Side-chain changes in a minibinder against Bacillus velezensis UPF0346 protein RBAM_019500

Target, RBAM_019500: MKSFYHYLMKYRHPKPQDAISQFANQAYEDHGFPKTSSDYHELSSYLELSADYLETMATFDEAWEKYETEVHHA

Starting binder, 79 residues: SRAEVLARIDLASMLLKRLYQAVQKEHPGNEEAKAKIREQKKKHADIRLHLKYLSDQEAREAIEEVIEVLEELLKKYAQ

Predicted structure:
């Protein structure tokens, strides 16, 4: 199963124009990001408590919904 | 309103971060305090994960319960 980090990296962009692209760029620069995780609660806890680059957790929740939809193909 | 609910969810995020930092700084060995923070973080994350399935009233009531506990924990551990 592809990790959330590896999924998010496809949104990286040299000139980000939306919150998810900005998030992807920032996560790429974040050496502490849990790059192998597929666990919403682990990722949410890290981003909320230990990271400082998201203005709102809504950005993560939107990116997570896209990831989960694509991973599960239901 | 949904905008108000989202604002309260963001406030809870700020309170969680402040509480976590205070406990790490002033109470680093207090695993009971850390467990209480993790419990509220999980509830906060569960609300966010299921937000689209909750009415505005249901989401507001759930997030207000989390905020109330966080404020009490802040009084206890962050002054």
């Amino acid at each position: 199963m592809k990790s959330f980090y590896h999924y998010l990296m496809k949104y990286r962009h040299p000139k980000p124009q939306d919150a998810i692209s900005q998030f992807a760029n920032q996560a790429y620069e974040d050496h502490g990001f849990p790059k192998t995780s597929s666990d919403y609660h682990e990722l949410s806890s890290y981003l909320e408590l230990s990271a400082d680059y998201l203005e709102t957790m809504a950005t993560f929740d939107e990116a997570w919904e896209k990831y989960e939809t694509e991973v599960h193909h239901a | 309103s949904r905008a108000e609910v989202l604002a309260r969810i963001d406030l809870a995020s700020m309170l969680l971060k402040r509480l976590y930092q205070a406990v790490q700084k002033e109470h680093p060995g207090n695993e009971e305090a850390k467990a209480k923070i993790r419990e509220q973080k999980k509830k906060h994350a569960d609300i966010r994960l299921h937000l689209k399935y909750l009415s505005d009233q249901e989401a507001r009531e759930a997030i207000e319960e989390v905020i109330e506990v966080l404020e009490e924990l802040l009084k206890k551990y962050a002054q």

The target site is mostly helical, combining the hydrophobic Y40, L49 and M57 with the polar H41, S44 and S45 and the acidic E48, D61 and E65. Target residues L54 to T56 lie in a loop. The binder meets this surface with its first two helices. All structures here are computed models, and the binding outcomes are predicted from them, not measured. Each round changes binder residues in the best design so far.

Round 1 changes D to E at position 10 and R to G at position 60, and predicted affinity stays about level. In helix 1, the longer E10 keeps the hydrogen bond to target T56 and adds packing there, while position 60, in helix 3, makes no lasting contact. Gains and losses may cancel, since binder K52 loses its salt bridge to target E65. Neither change is kept.

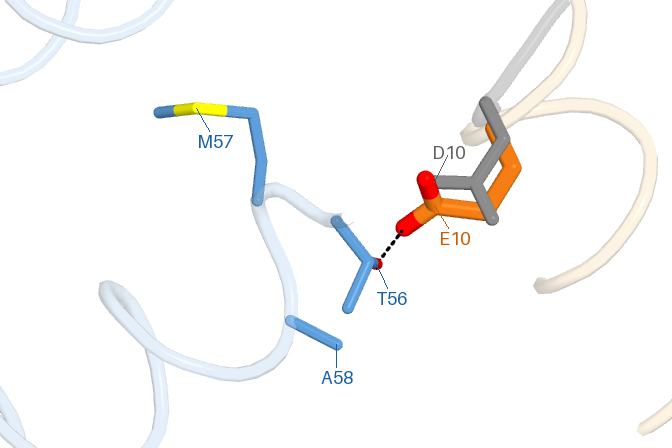
D to E at position 10 near target T56, M57 and A58, with the old side chain gray, the new one orange and target residues blue. Each close-up shows one of several predicted models, with close polar atoms joined by dashes; some don't hold up in repeat predictions, and the text doesn't count them.

Round 2, L to D at position 16 and K to Y at position 41, is expected to reduce affinity. Binder L16 grazes target E48 and L49 beforehand, and K41, in helix 2, rests on target S45. The variant has no reliable placement and is dropped. Repulsion between the new aspartate and target E48 is one possible cause.

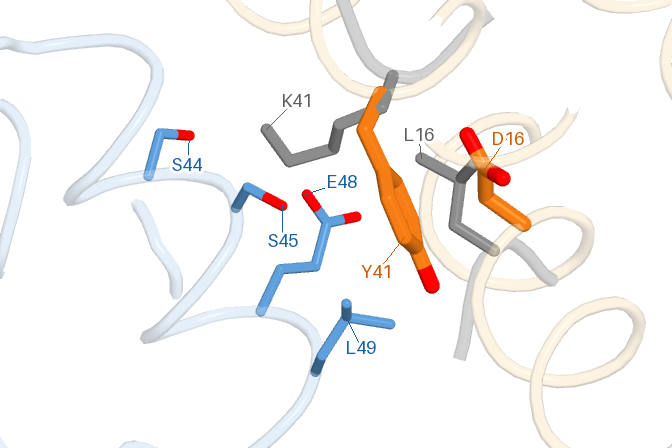
L to D at position 16 and K to Y at position 41, with target S44, S45, E48 and L49.

In round 3, K to R at position 17 and K to H at position 41 make the design far more likely to bind, by the model. Where K17 only brushes the surface, R17 in helix 1 packs against target E48 and hydrogen-bonds to the backbone of target E48 and L54. Arginine's broad, donor-rich tip suits such bridging. Binder H41 retains the packing on target S45, bonds to that residue's backbone, and adds packing and a hydrogen bond with target S44. Both changes carry forward.

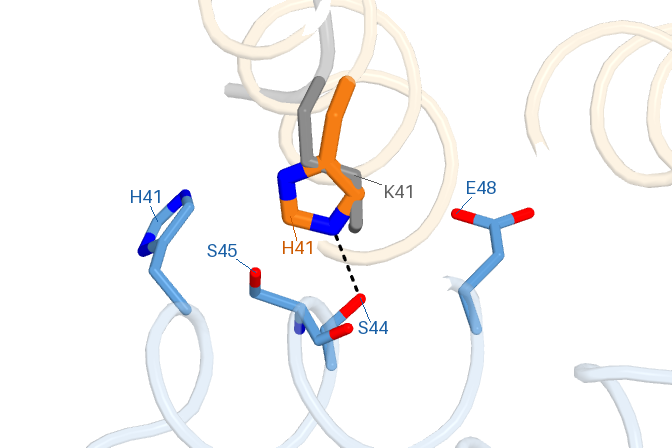
K to H at position 41, with target H41, S44, S45 and E48.

Round 4 combines D to E at position 10, L to E at position 11 and R to M at position 38, and predicted affinity rises. Position 10 keeps its bond to target T56, and position 11 stays out of the interface. Unlike the arginine it replaces, M38 in helix 2 packs against target L49, a hydrophobic pairing that may contribute. All three are retained.

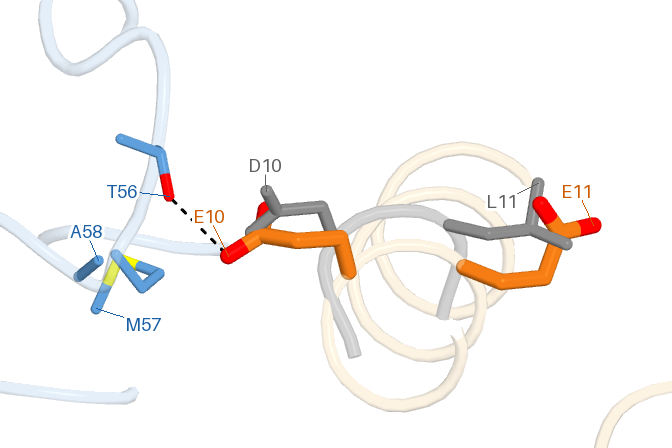
D to E at position 10 and L to E at position 11, near target T56, M57 and A58.

Round 5 brings E to L at position 26, K to Q at position 36 and V to T at position 69, which together are expected to enhance affinity slightly. These positions, one in each helix, lack persistent target contacts before and after, so the interface does not explain the gain. The changes join the best design so far.

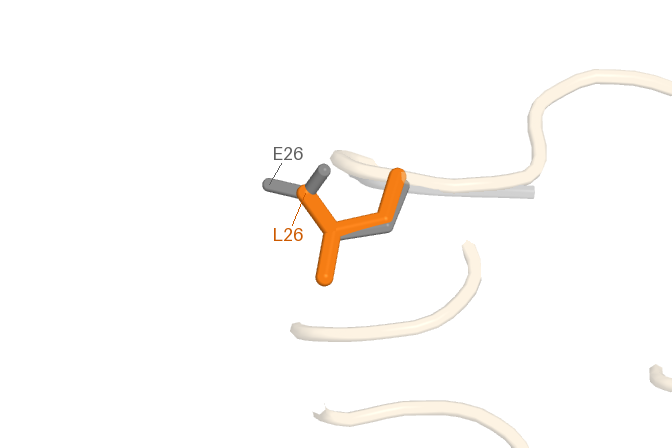
E to L at position 26, with no target residue close enough to draw.

With S to N at position 13, L to F at position 16 and D to S at position 46 in round 6, predicted affinity falls sharply. In helix 1, N13 trades serine's hydrogen bond to target E48 for packing on target E48 and M57, and F16 also leans on that glutamate. In helix 2, the shorter S46 loses aspartate's bond to target H41. The added packing apparently cannot replace these polar contacts, and the variant is discarded.

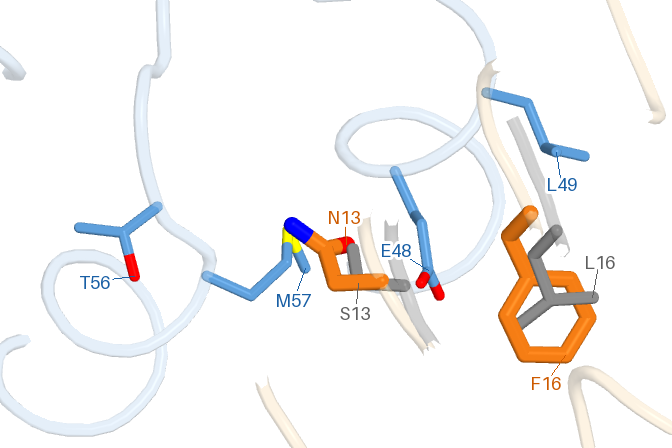
S to N at position 13 and L to F at position 16, with target E48, L49, T56 and M57.

Round 7 tries H to E at position 41, A to T at position 45 and L to F at position 49, leaving the design less likely to bind, by the model. Binder T45 fills out alanine's faint contacts with target Y40, H41 and S44, and F49 stays on target Y40. Binder E41 preserves histidine's hydrogen bonds but puts a negative charge beside target E48, while binder R17 loses its bond to target L54. These costs may outweigh the new contacts, and nothing is kept.

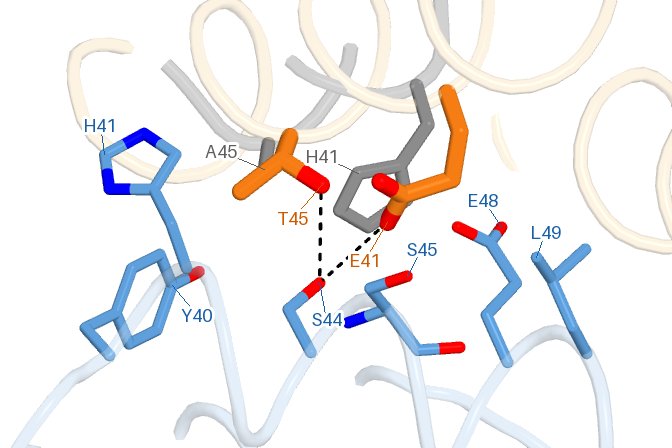
H to E at position 41 and A to T at position 45, with target Y40, H41, S44, S45 and E48.

Round 8, M to K at position 38 and R to H at position 48, is expected to reduce affinity greatly. Beforehand, M38 touches target L49, and R48 in helix 2 hydrogen-bonds to target Y40 and S44, packs against M57 and D61, and forms a salt bridge with D61. Shorter and mostly neutral, histidine probably cannot sustain that network. The variant cannot be placed with confidence and is dropped.

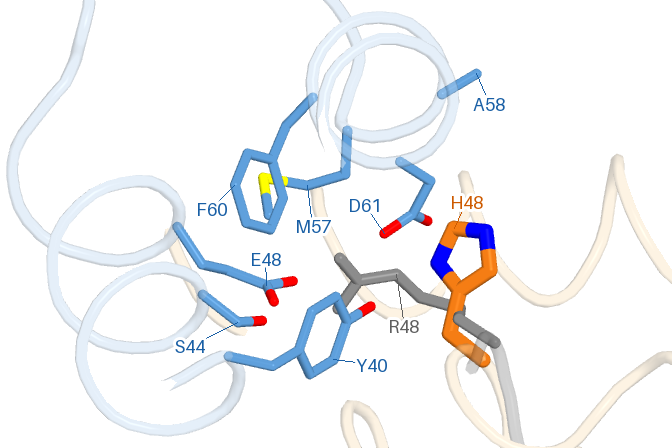
R to H at position 48, with target Y40, S44, M57 and D61.

Round 9 changes S to Y at position 13 and K to Y at position 42, and predicted affinity falls steeply. Binder Y42 turns a glancing contact with target H41 into packing. Binder Y13 gives up the bond to target E48 and bonds to the backbone of target L54, while binder R17 loses its hold on both. The bulky ring may displace the arginine. Neither tyrosine is retained.

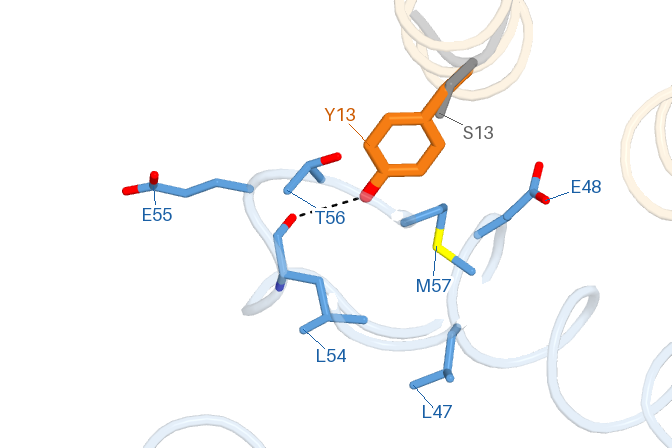
S to Y at position 13, with target E48, L54 and M57.

In round 10, E to K at position 39, H to R at position 41 and A to V at position 45 make the design much less likely to bind, by the model. Beforehand, E39 has no lasting contact, A45 skims the target, and binder H41 bonds to target S44 and S45. Larger side chains might crowd this patch, but the placement is too uncertain to tell. The changes are discarded.

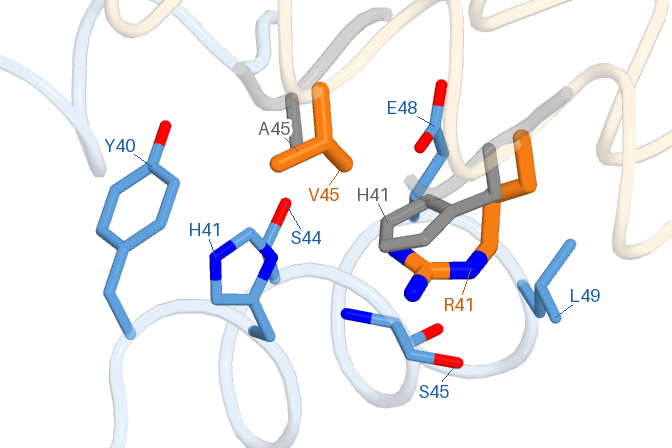
H to R at position 41 and A to V at position 45, with target Y40, S44, S45 and E48.

Round 11 introduces S to R at position 13, R to I at position 48 and L to E at position 49, with a large fall in predicted affinity. The binder gives up its serine at target E48, its arginine at target D61 and its leucine against target Y40. Any of these losses could matter, and no dependable complex emerges. The best design so far stands.

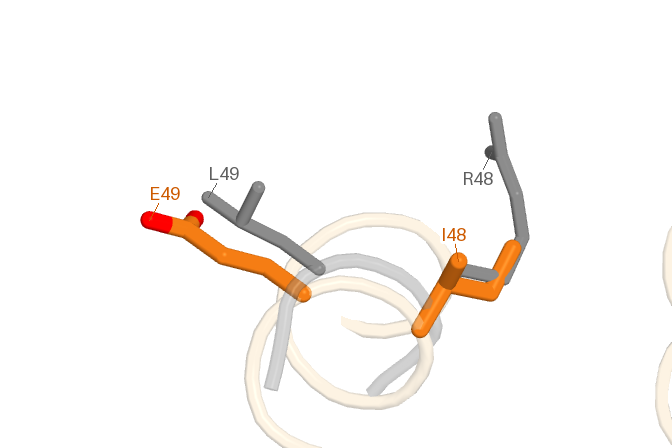
R to I at position 48 and L to E at position 49, with the old binder overlaid on the new pose and no target residue nearby.

Round 12, S to L at position 13 and R to A at position 48, is expected to reduce affinity. Binder L13 touches target E48 without a side-chain donor for it, and A48 keeps none of arginine's contacts. The binder shifts, plausibly for lack of these anchors, and loses hydrogen bonds to target L54 and T56. Both changes are dropped.

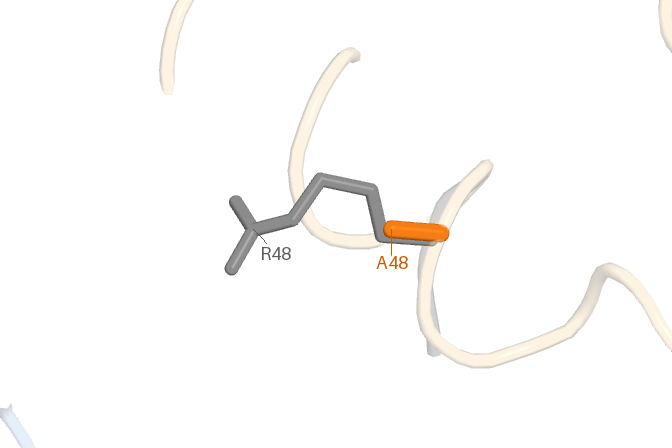
R to A at position 48, with the old binder overlaid on the new pose and no target residue nearby.

After H to A at position 41 and R to K at position 60 in round 13, predicted affinity is essentially unchanged. Position 60 remains off the interface, and A41 loses the bonds to target S44 and S45. Binder M38 leaves target L49, but binder I37 packs there instead. Histidine's bonds thus seem dispensable, hinting that R17 matters more in round 3. The variant is not adopted.

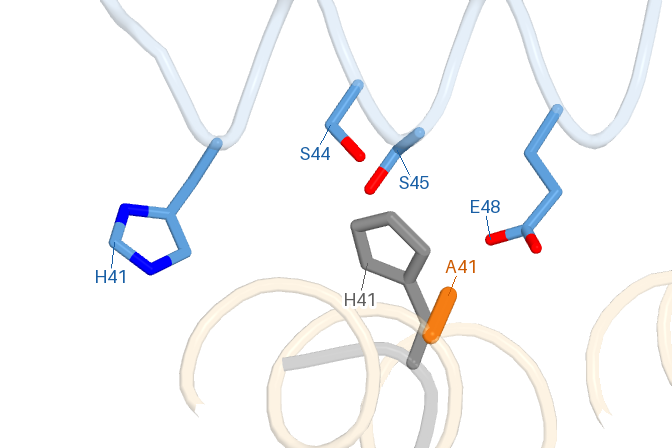
H to A at position 41, with target H41, S44, S45 and E48.

Round 14 pairs E to Q at position 10 with Y to F at position 20, and predicted affinity falls slightly. These helix 1 changes remove a charge and a hydroxyl, yet Q10 still bonds to target T56 and F20 still rests on target L49. Binder R17 loses packing on target E48, but the cause of the dip is unclear. Neither change is kept.

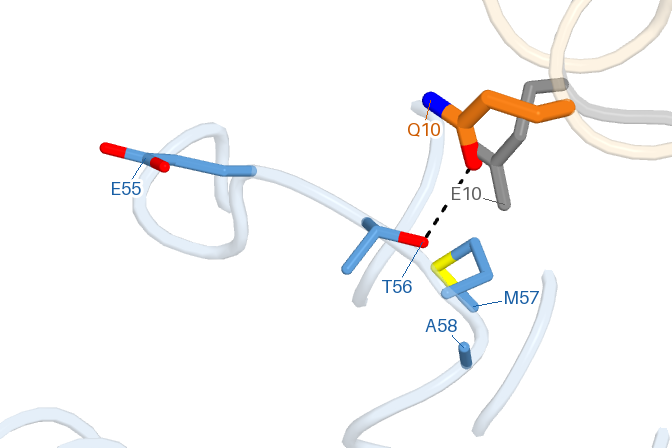
E to Q at position 10, with target E55, T56, M57 and A58.

Round 15 makes Y to L at position 20, H to N at position 41 and R to L at position 48, and the design is far less likely to bind, by the model. The old residues span the site from target L49 to D61, and the new placement is unreliable. Losing R48 is a plausible cause, since leucine offers neither charge nor side-chain hydrogen bonds. The variant is set aside.

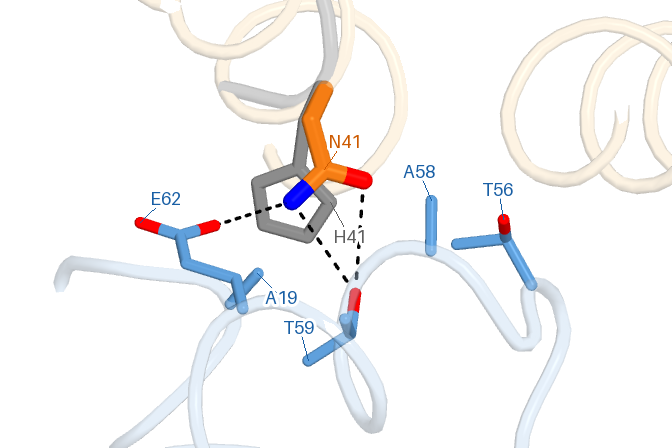
H to N at position 41, with the old binder overlaid on the new pose near target A19, T56, A58, T59 and E62.

In round 16, R to K at position 17, H to R at position 41 and K to I at position 42 are expected to reduce affinity substantially. Binder K17 loses arginine's backbone bonds, and position 42 still only grazes target H41. Binder R41 gains a salt bridge with target E48, but binder S13 and D46 lose their hydrogen bonds. The new charge pair evidently does not compensate, and the changes are dropped.

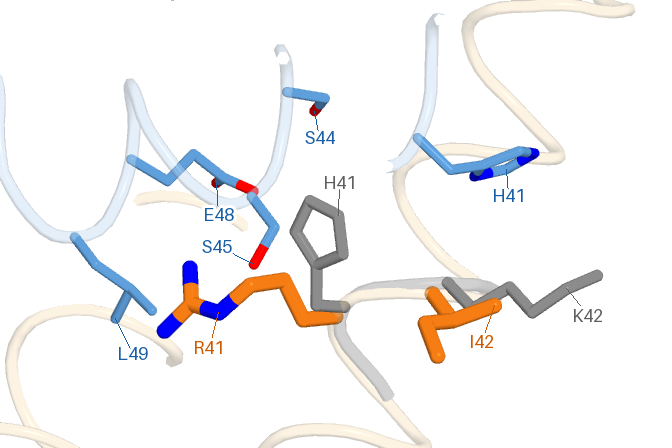
H to R at position 41 and K to I at position 42, with target H41, S45, E48 and L49.

The overall best design comes from round 5 and includes the changes of rounds 3 and 4. Its modeled interface is confident, and its predicted affinity is far above that of the start.

Final binder: SRAEVLARIEEASMLLRRLYQAVQKLHPGNEEAKAQIMEQHKKHADIRLHLKYLSDQEAREAIEEVIETLEELLKKYAQ

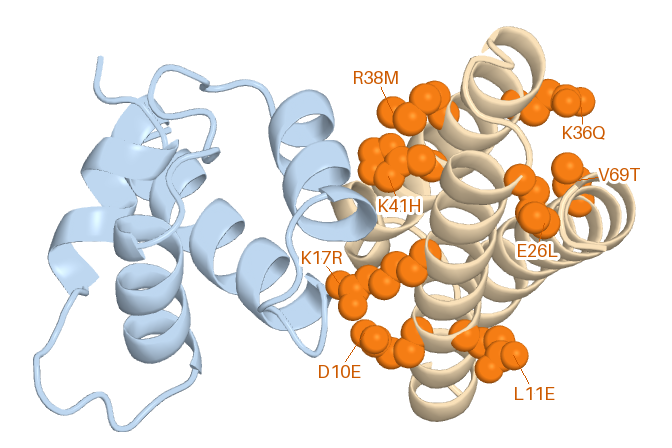
The final complex, with the target pale blue, the binder pale orange and side chains that differ from the start as orange spheres.

Against this target, the predictions favor arginine at binder position 17, reaching the backbone of target E48 and L54, and at position 48, linking target Y40, S44 and D61. They also favor a small hydrogen-bonding serine at position 13, facing target E48. Support comes from binder E10, D46 and K52, paired with target T56, H41 and E65 respectively, and from nonpolar packing of binder Y20 and M38 on target L49 and of binder L49 on target Y40. Position 41 accommodates histidine or alanine. Although no change is tested alone, the predictions argue against replacing either arginine, enlarging position 13, putting arginine at position 41, or placing acidic side chains at positions 16 and 41 beside target E48.